User: How can a small helical binder grip a surface where charged and hydroxyl-bearing side chains lie right beside hydrophobic ones? My target is a helix-turn-helix DNA binding protein from unclassified Caudoviricetes, and the binder has 79 residues.

Target: MMGGYEHGQGARLRSLRDYLGLSAKEIADELGVSIRSYQNFESGRAAIPTGVLNEVADMVHKLDELAGAYSEQDELSLAGMTTIQRRAAGIAAAANPELRLTP

Starting binder: MSIEEKRKLVKKLLKIWKELIEEALKRGVSKEELALYIIIYDIIKDEVKGIDNMSAEELDNYIRVILKNIDRIKEEFLQ

A model of the two together, with the target as the first chain:
């Protein structure tokens, strides 16, 4: 089996989830794991599969890319946005004071 | 759906998940490409050993999670 486990990384996982603006349930759903498994990863009760940490890191990378793209716009509609999209919009608004956000 | 029907569905979906991993391997997908799905399958199979003590809500959550992984394997590897 390719892949390993990470120990002592629960605080990192929690910090990345906080950066993403996701609840534990939301990120567990995105990762395809049970809420029980996710909570065990975050608390340090279970070692985190390397693939899980890699997927979270990829989500952070995609968030930053989306925020960058949004920051280059003149106007951005918030209607229908996912949690991560709204997070990206907030990051973009902080970076570009002239970006106009509409509901 | 009754709680017993939900338990049967969880078990059936786990079997399908395992079969999809095996089919991907037969088609030449590497264990490295499948590693996350194999690991998560094992974790969920272990958790589901307690299936008789699960609430209807817990069973619904497992059904949703297992279906997500099944859909991902099909989309990524079995088109």

Advisor: It has to cover nonpolar surface while finding partners for polar groups that lose their water. Here, binder helices 2 and 3 face the target. All structures and binding effects are computed, not measured. The starting binder is our baseline until a design beats it and takes its place.

User: Binder I40, in helix 2, rests against target V33. What does I40E do?

Advisor: It comes out far behind in the prediction, with no reliable bound arrangement. The likely cost is putting a carboxylate against a hydrophobic side chain that cannot make up for lost hydration.

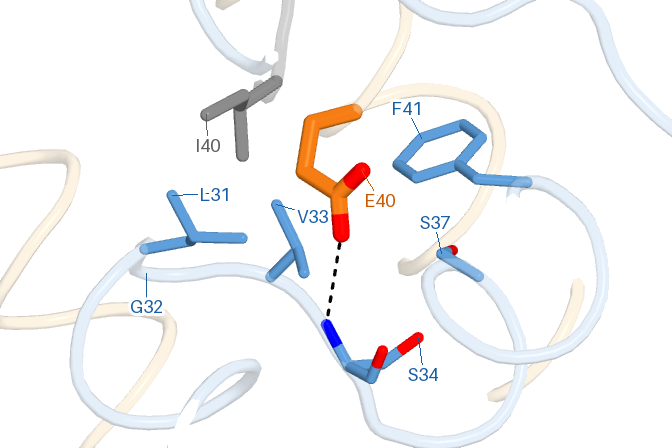
I40E near target V33, S37 and F41, with the old side chain gray, the new one orange and target residues blue. Here and below, any dashes link polar atoms that lie close in one sampled model; some don't hold up in repeat predictions, and the text doesn't count them.

User: E47, in the same helix, hydrogen-bonds to target S34 and S37 and lies against R36. What about E47L?

Advisor: This is computed to be strongly unfavorable, and the binder's placement becomes uncertain. Leucine's side chain cannot accept hydrogen bonds from the serines, which probably removes an anchor.

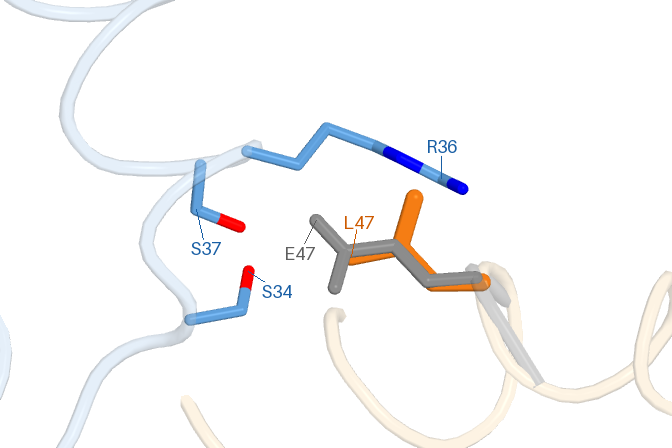
E47L laid onto the baseline pose, beside target S34, R36 and S37.

User: And K31E/E32F/E47T/R64K? Binder K31, in a loop, and E32, in helix 2, lack steady target contacts. E47 holds the serines, while R64 in helix 3 forms a salt bridge with target D29, near target K25.

Advisor: The design falls far behind in the prediction and yields no trustworthy complex. Threonine may be too short to replace glutamate, but the loss cannot be assigned to any single mutation.

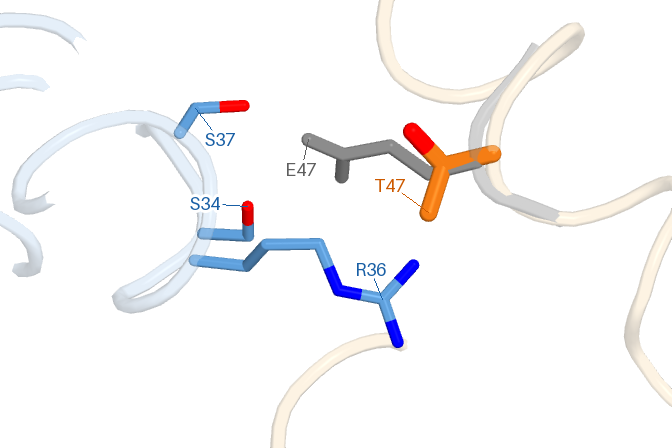
E47T laid onto the baseline pose, with target S34, R36 and S37.

User: Binder I38, in helix 2, has no regular partner on the target. How does I38F fare?

Advisor: It is computed to be neutral. The ring finds no partner either, so its extra surface apparently goes unused. I38 stays.

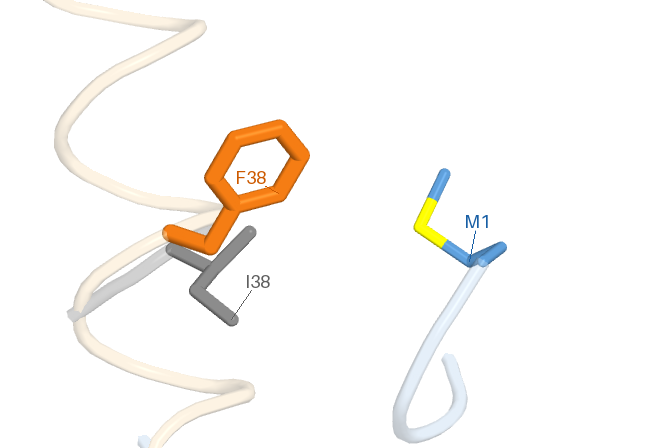
I38F shown with target M1.

User: L36, also in helix 2, sits against target G51. What happens with L36A?

Advisor: That comes out behind in the prediction. Alanine keeps no steady contact, probably because a methyl group cannot reach a glycine, which has no side chain to meet it.

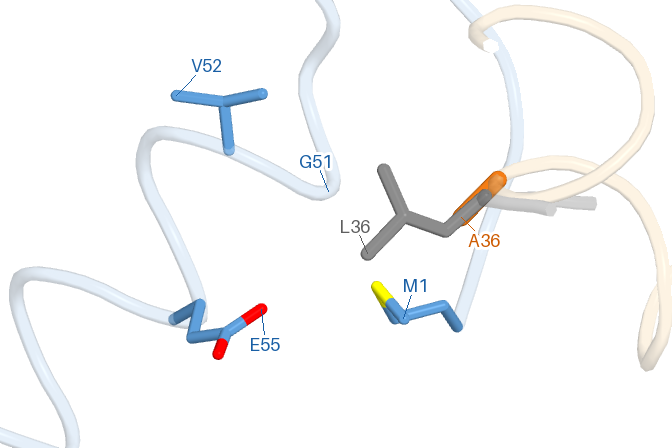
L36A with target G51, V52 and E55.

User: What about E32I alone, where the binder's glutamate makes no lasting target contact?

Advisor: It is computed to be unfavorable. Isoleucine only grazes target M1, so the contacts explain little. Replacing an exposed charge with a hydrophobic group may be the cost.

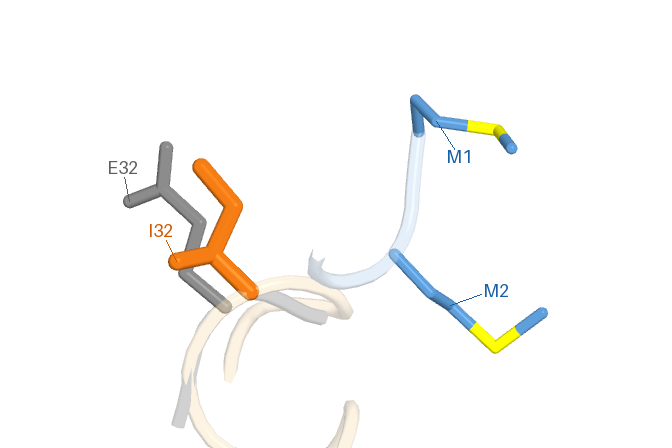
E32I with target M1 and M2.

User: Binder I43, in helix 2, lightly brushes target S37, F41 and P49. Does I43V matter?

Advisor: The prediction puts it far behind, without a dependable docking position. Valine is only one carbon smaller, which suggests that reach matters here even though the original contacts are light.

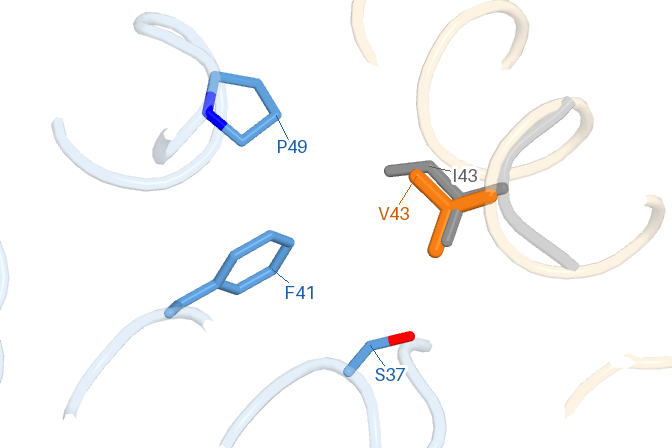
I43V with target S37, F41 and P49.

User: Consider L36F/E58D/R64E/R72E. Binder L36 meets target G51. In helix 3, E58 has no steady partner, R64 pairs with target D29, and R72 engages target E55 and the E30 backbone.

Advisor: Together they are computed to be strongly unfavorable, and no convincing complex emerges. Reversing both arginine charges plausibly repels the target's acidic residues, although no mutation is isolated.

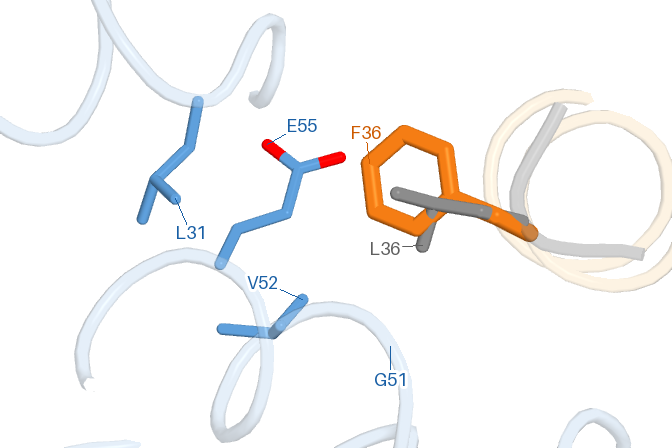
L36F with target L31, G51, V52 and E55.

User: What if the leucine against target G51 becomes polar, as in L36N?

Advisor: This design comes out ahead in the prediction and becomes the baseline. N36 still lies against G51. Asparagine may retain the reach that alanine lacks while better suiting exposed backbone, though the contacts alone do not explain the gain.

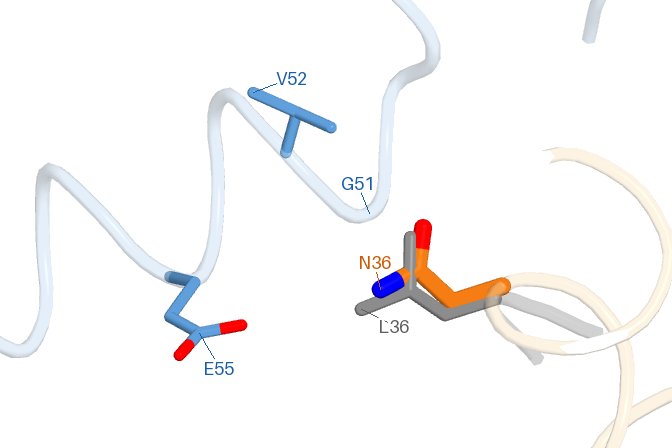
L36N with target G51, V52 and E55.

User: How about I43L/N53D/A56S/N61Q? Binder I43 skims target S37, F41 and P49. N53 in helix 2 and A56 in helix 3 have no steady contacts, and N61 in helix 3 hydrogen-bonds to the target's I35 backbone.

Advisor: The set is computed to be favorable, and all four mutations carry forward. L43 settles against target F41, while Q61 hydrogen-bonds to target D29 and rests on S34. Binder D53 and S56 remain unengaged. Binder R72 gains a hydrogen bond to the target's L31 backbone, and binder K68 loses contact with D29. Leucine's shape and glutamine's length may both help, but their contributions are not separated here.

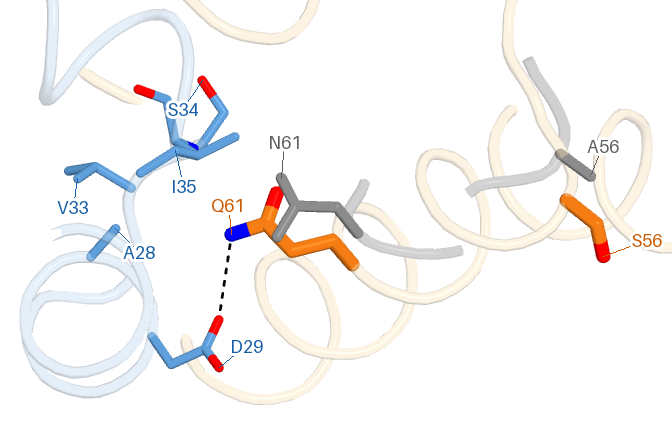
N61Q and A56S with target D29, S34 and I35.

User: Binder E33, in helix 2, makes no consistent target contact. What does E33V change?

Advisor: It comes out about level in the prediction. Valine is equally unengaged, so the baseline keeps E33.

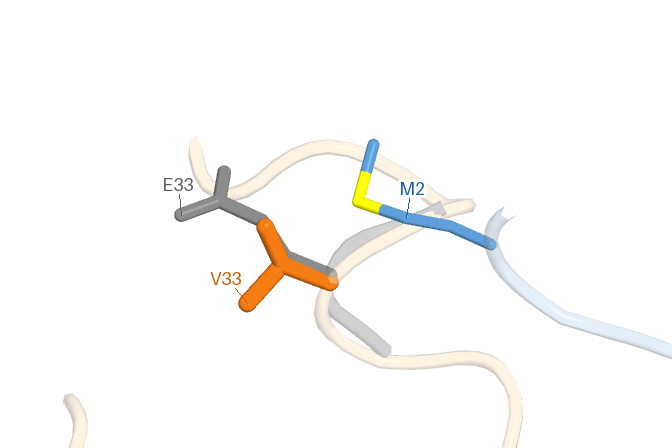
E33V shown with target M2.

User: Binder E47 still bonds to target S34 and S37 and touches R36. What about E47H?

Advisor: Histidine is computed to be strongly unfavorable, leaving the binding geometry unresolved. It can form hydrogen bonds, but, like leucine and threonine, it lacks a carboxylate. Glutamate's charge and geometry both seem to suit serines beside an arginine.

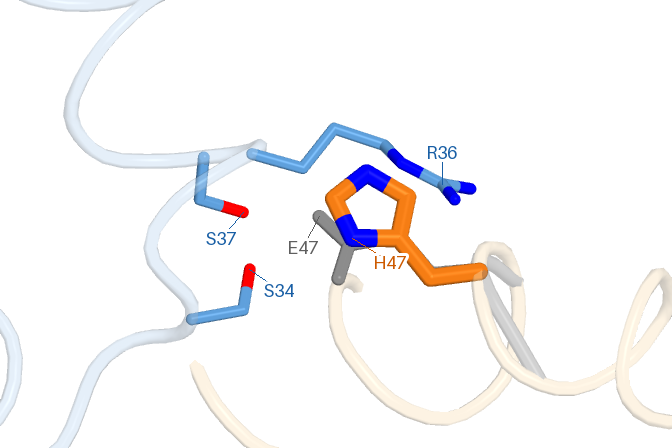
E47H laid onto the baseline pose, near target S34, R36 and S37.

User: Binder L43 now rests on target F41. How does L43V compare?

Advisor: It comes out behind in the prediction. V43 loses F41 and only grazes target S37. Binder I40 picks up target P49, but binder R72 loses its bond to the L31 backbone. Valine trails both isoleucine and leucine here, again suggesting it is too short.

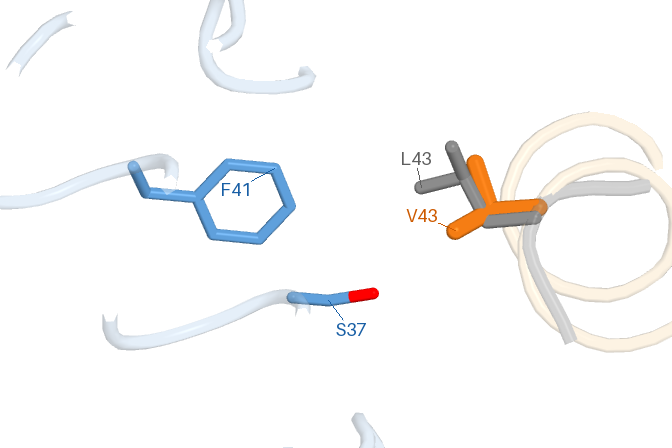
L43V with target S37 and F41.

User: M54 sits in a binder loop without a steady target contact. What about M54F?

Advisor: The mutation is computed to be favorable and joins the baseline. F54 lies against target R36, and binder Q61 gains a hydrogen bond to the target's I35 backbone. The ring probably offers arginine a broad surface, perhaps with a cation-pi attraction.

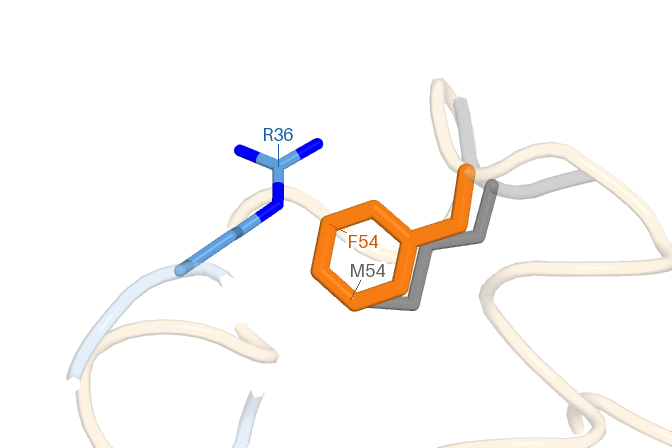
M54F shown with target R36.

User: Binder V65, in helix 3, covers target G32 and V33. What does V65A do?

Advisor: It is computed to be roughly neutral, so V65 stays. Alanine touches the same residues, while binder Q61 adds contact with target I35 and binder K68 with G32. These neighbors may compensate for the smaller side chain.

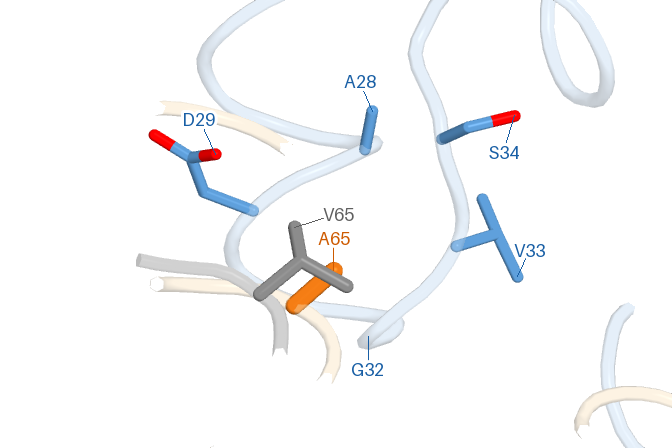
V65A with target G32, V33 and S34.

User: And V65W, replacing that same valine over target G32 and V33?

Advisor: Tryptophan comes out behind in the prediction. It hydrogen-bonds to target D29 and the V33 backbone and presses against V33, S34 and I35. However, binder Q61 loses its own bonds to D29 and V33, and binder F54 loses target R36. The bulky ring seems to gain its contacts by displacing useful ones.

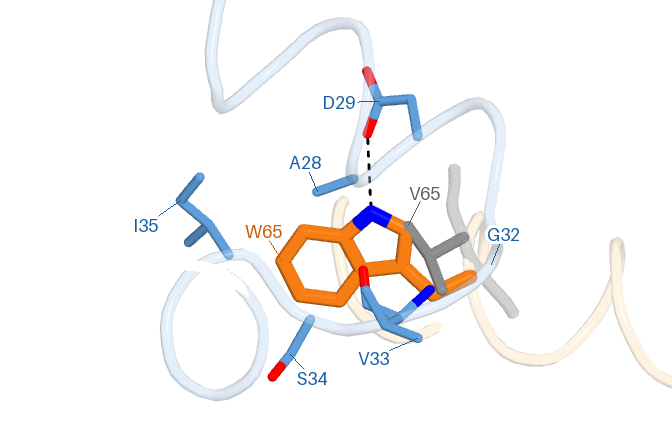
V65W with target D29, V33, S34 and I35.

User: Binder D42, in helix 2, has no stable target partner. What about D42N?

Advisor: The prediction is essentially unchanged, and D42 is retained. N42 has no steady contact either. Binder N36 gains a hydrogen bond to the target's G51 backbone, without a clear benefit.

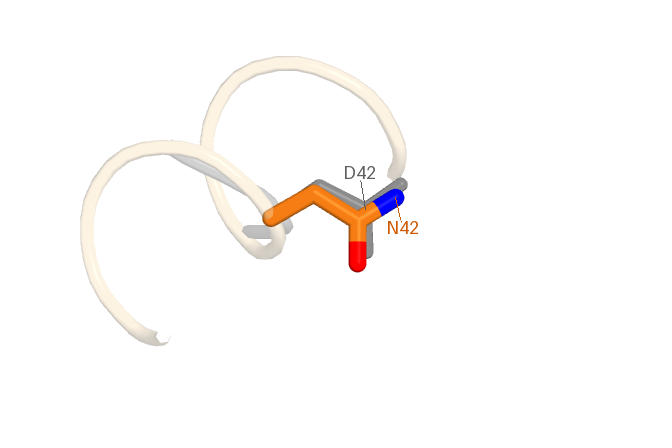
D42N, with no target residue close enough to be drawn.

User: In the current baseline, binder E58 forms a salt bridge with target R36. How does E58M fare?

Advisor: It is computed to be unfavorable. Methionine makes no steady target contact, although binder Q61 gains packing against target I35. Losing the charge pair is the likely cause.

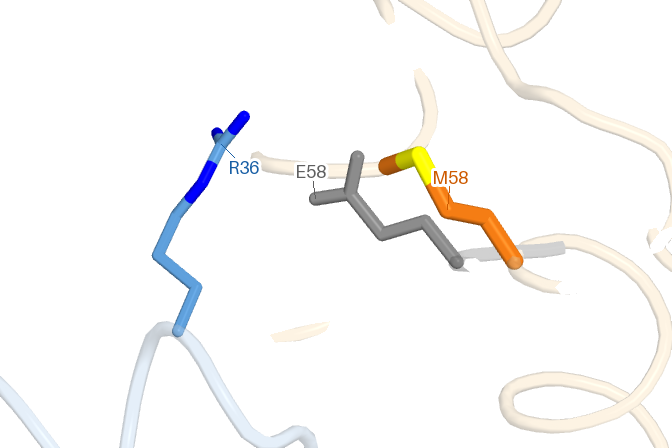
E58M shown with target R36.

User: Which design is best overall?

Advisor: The one carrying L36N/I43L/N53D/M54F/A56S/N61Q. It comes out far ahead of the start in the prediction, with a confidently modelled interface.

Final binder: MSIEEKRKLVKKLLKIWKELIEEALKRGVSKEELANYIIIYDLIKDEVKGIDDFSSEELDQYIRVILKNIDRIKEEFLQ

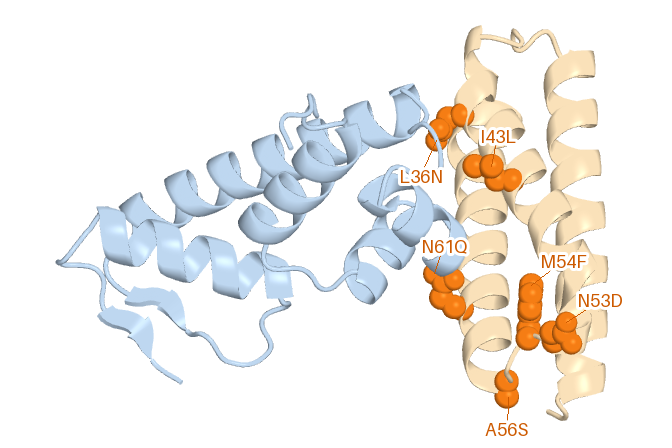
The whole final complex, with the target pale blue, the binder pale orange and side chains that differ from the start as orange spheres.

User: What does this target want from a binder?

Advisor: On binder helix 2, the predictions favor hydrophobic I39, I40 and L43 against target P49, V33 and F41, respectively. They favor glutamate at 47 for target S34 and S37, and asparagine at 36 against target G51. Around target R36, they favor an aromatic ring at binder position 54 and a negative charge at 58.

Along helix 3, the favored model pairs binder E57 with target K25, Q61 and R64 with target D29, and R72 with target E55. Binder Y62 covers target S34, K68 lies on target E30, and N69 bonds to the target's G32 backbone, though most of these helix 3 contacts are not tested individually. Binder position 65 suits a small side chain, either valine or alanine.

The predictions argue against a negative charge at binder position 40, replacing E47, shortening 36 to alanine or 43 to valine, isoleucine at 32, and a bulky ring at 65. Reversing the arginines that face the target's acidic residues also looks risky, though that evidence comes only from a combined design.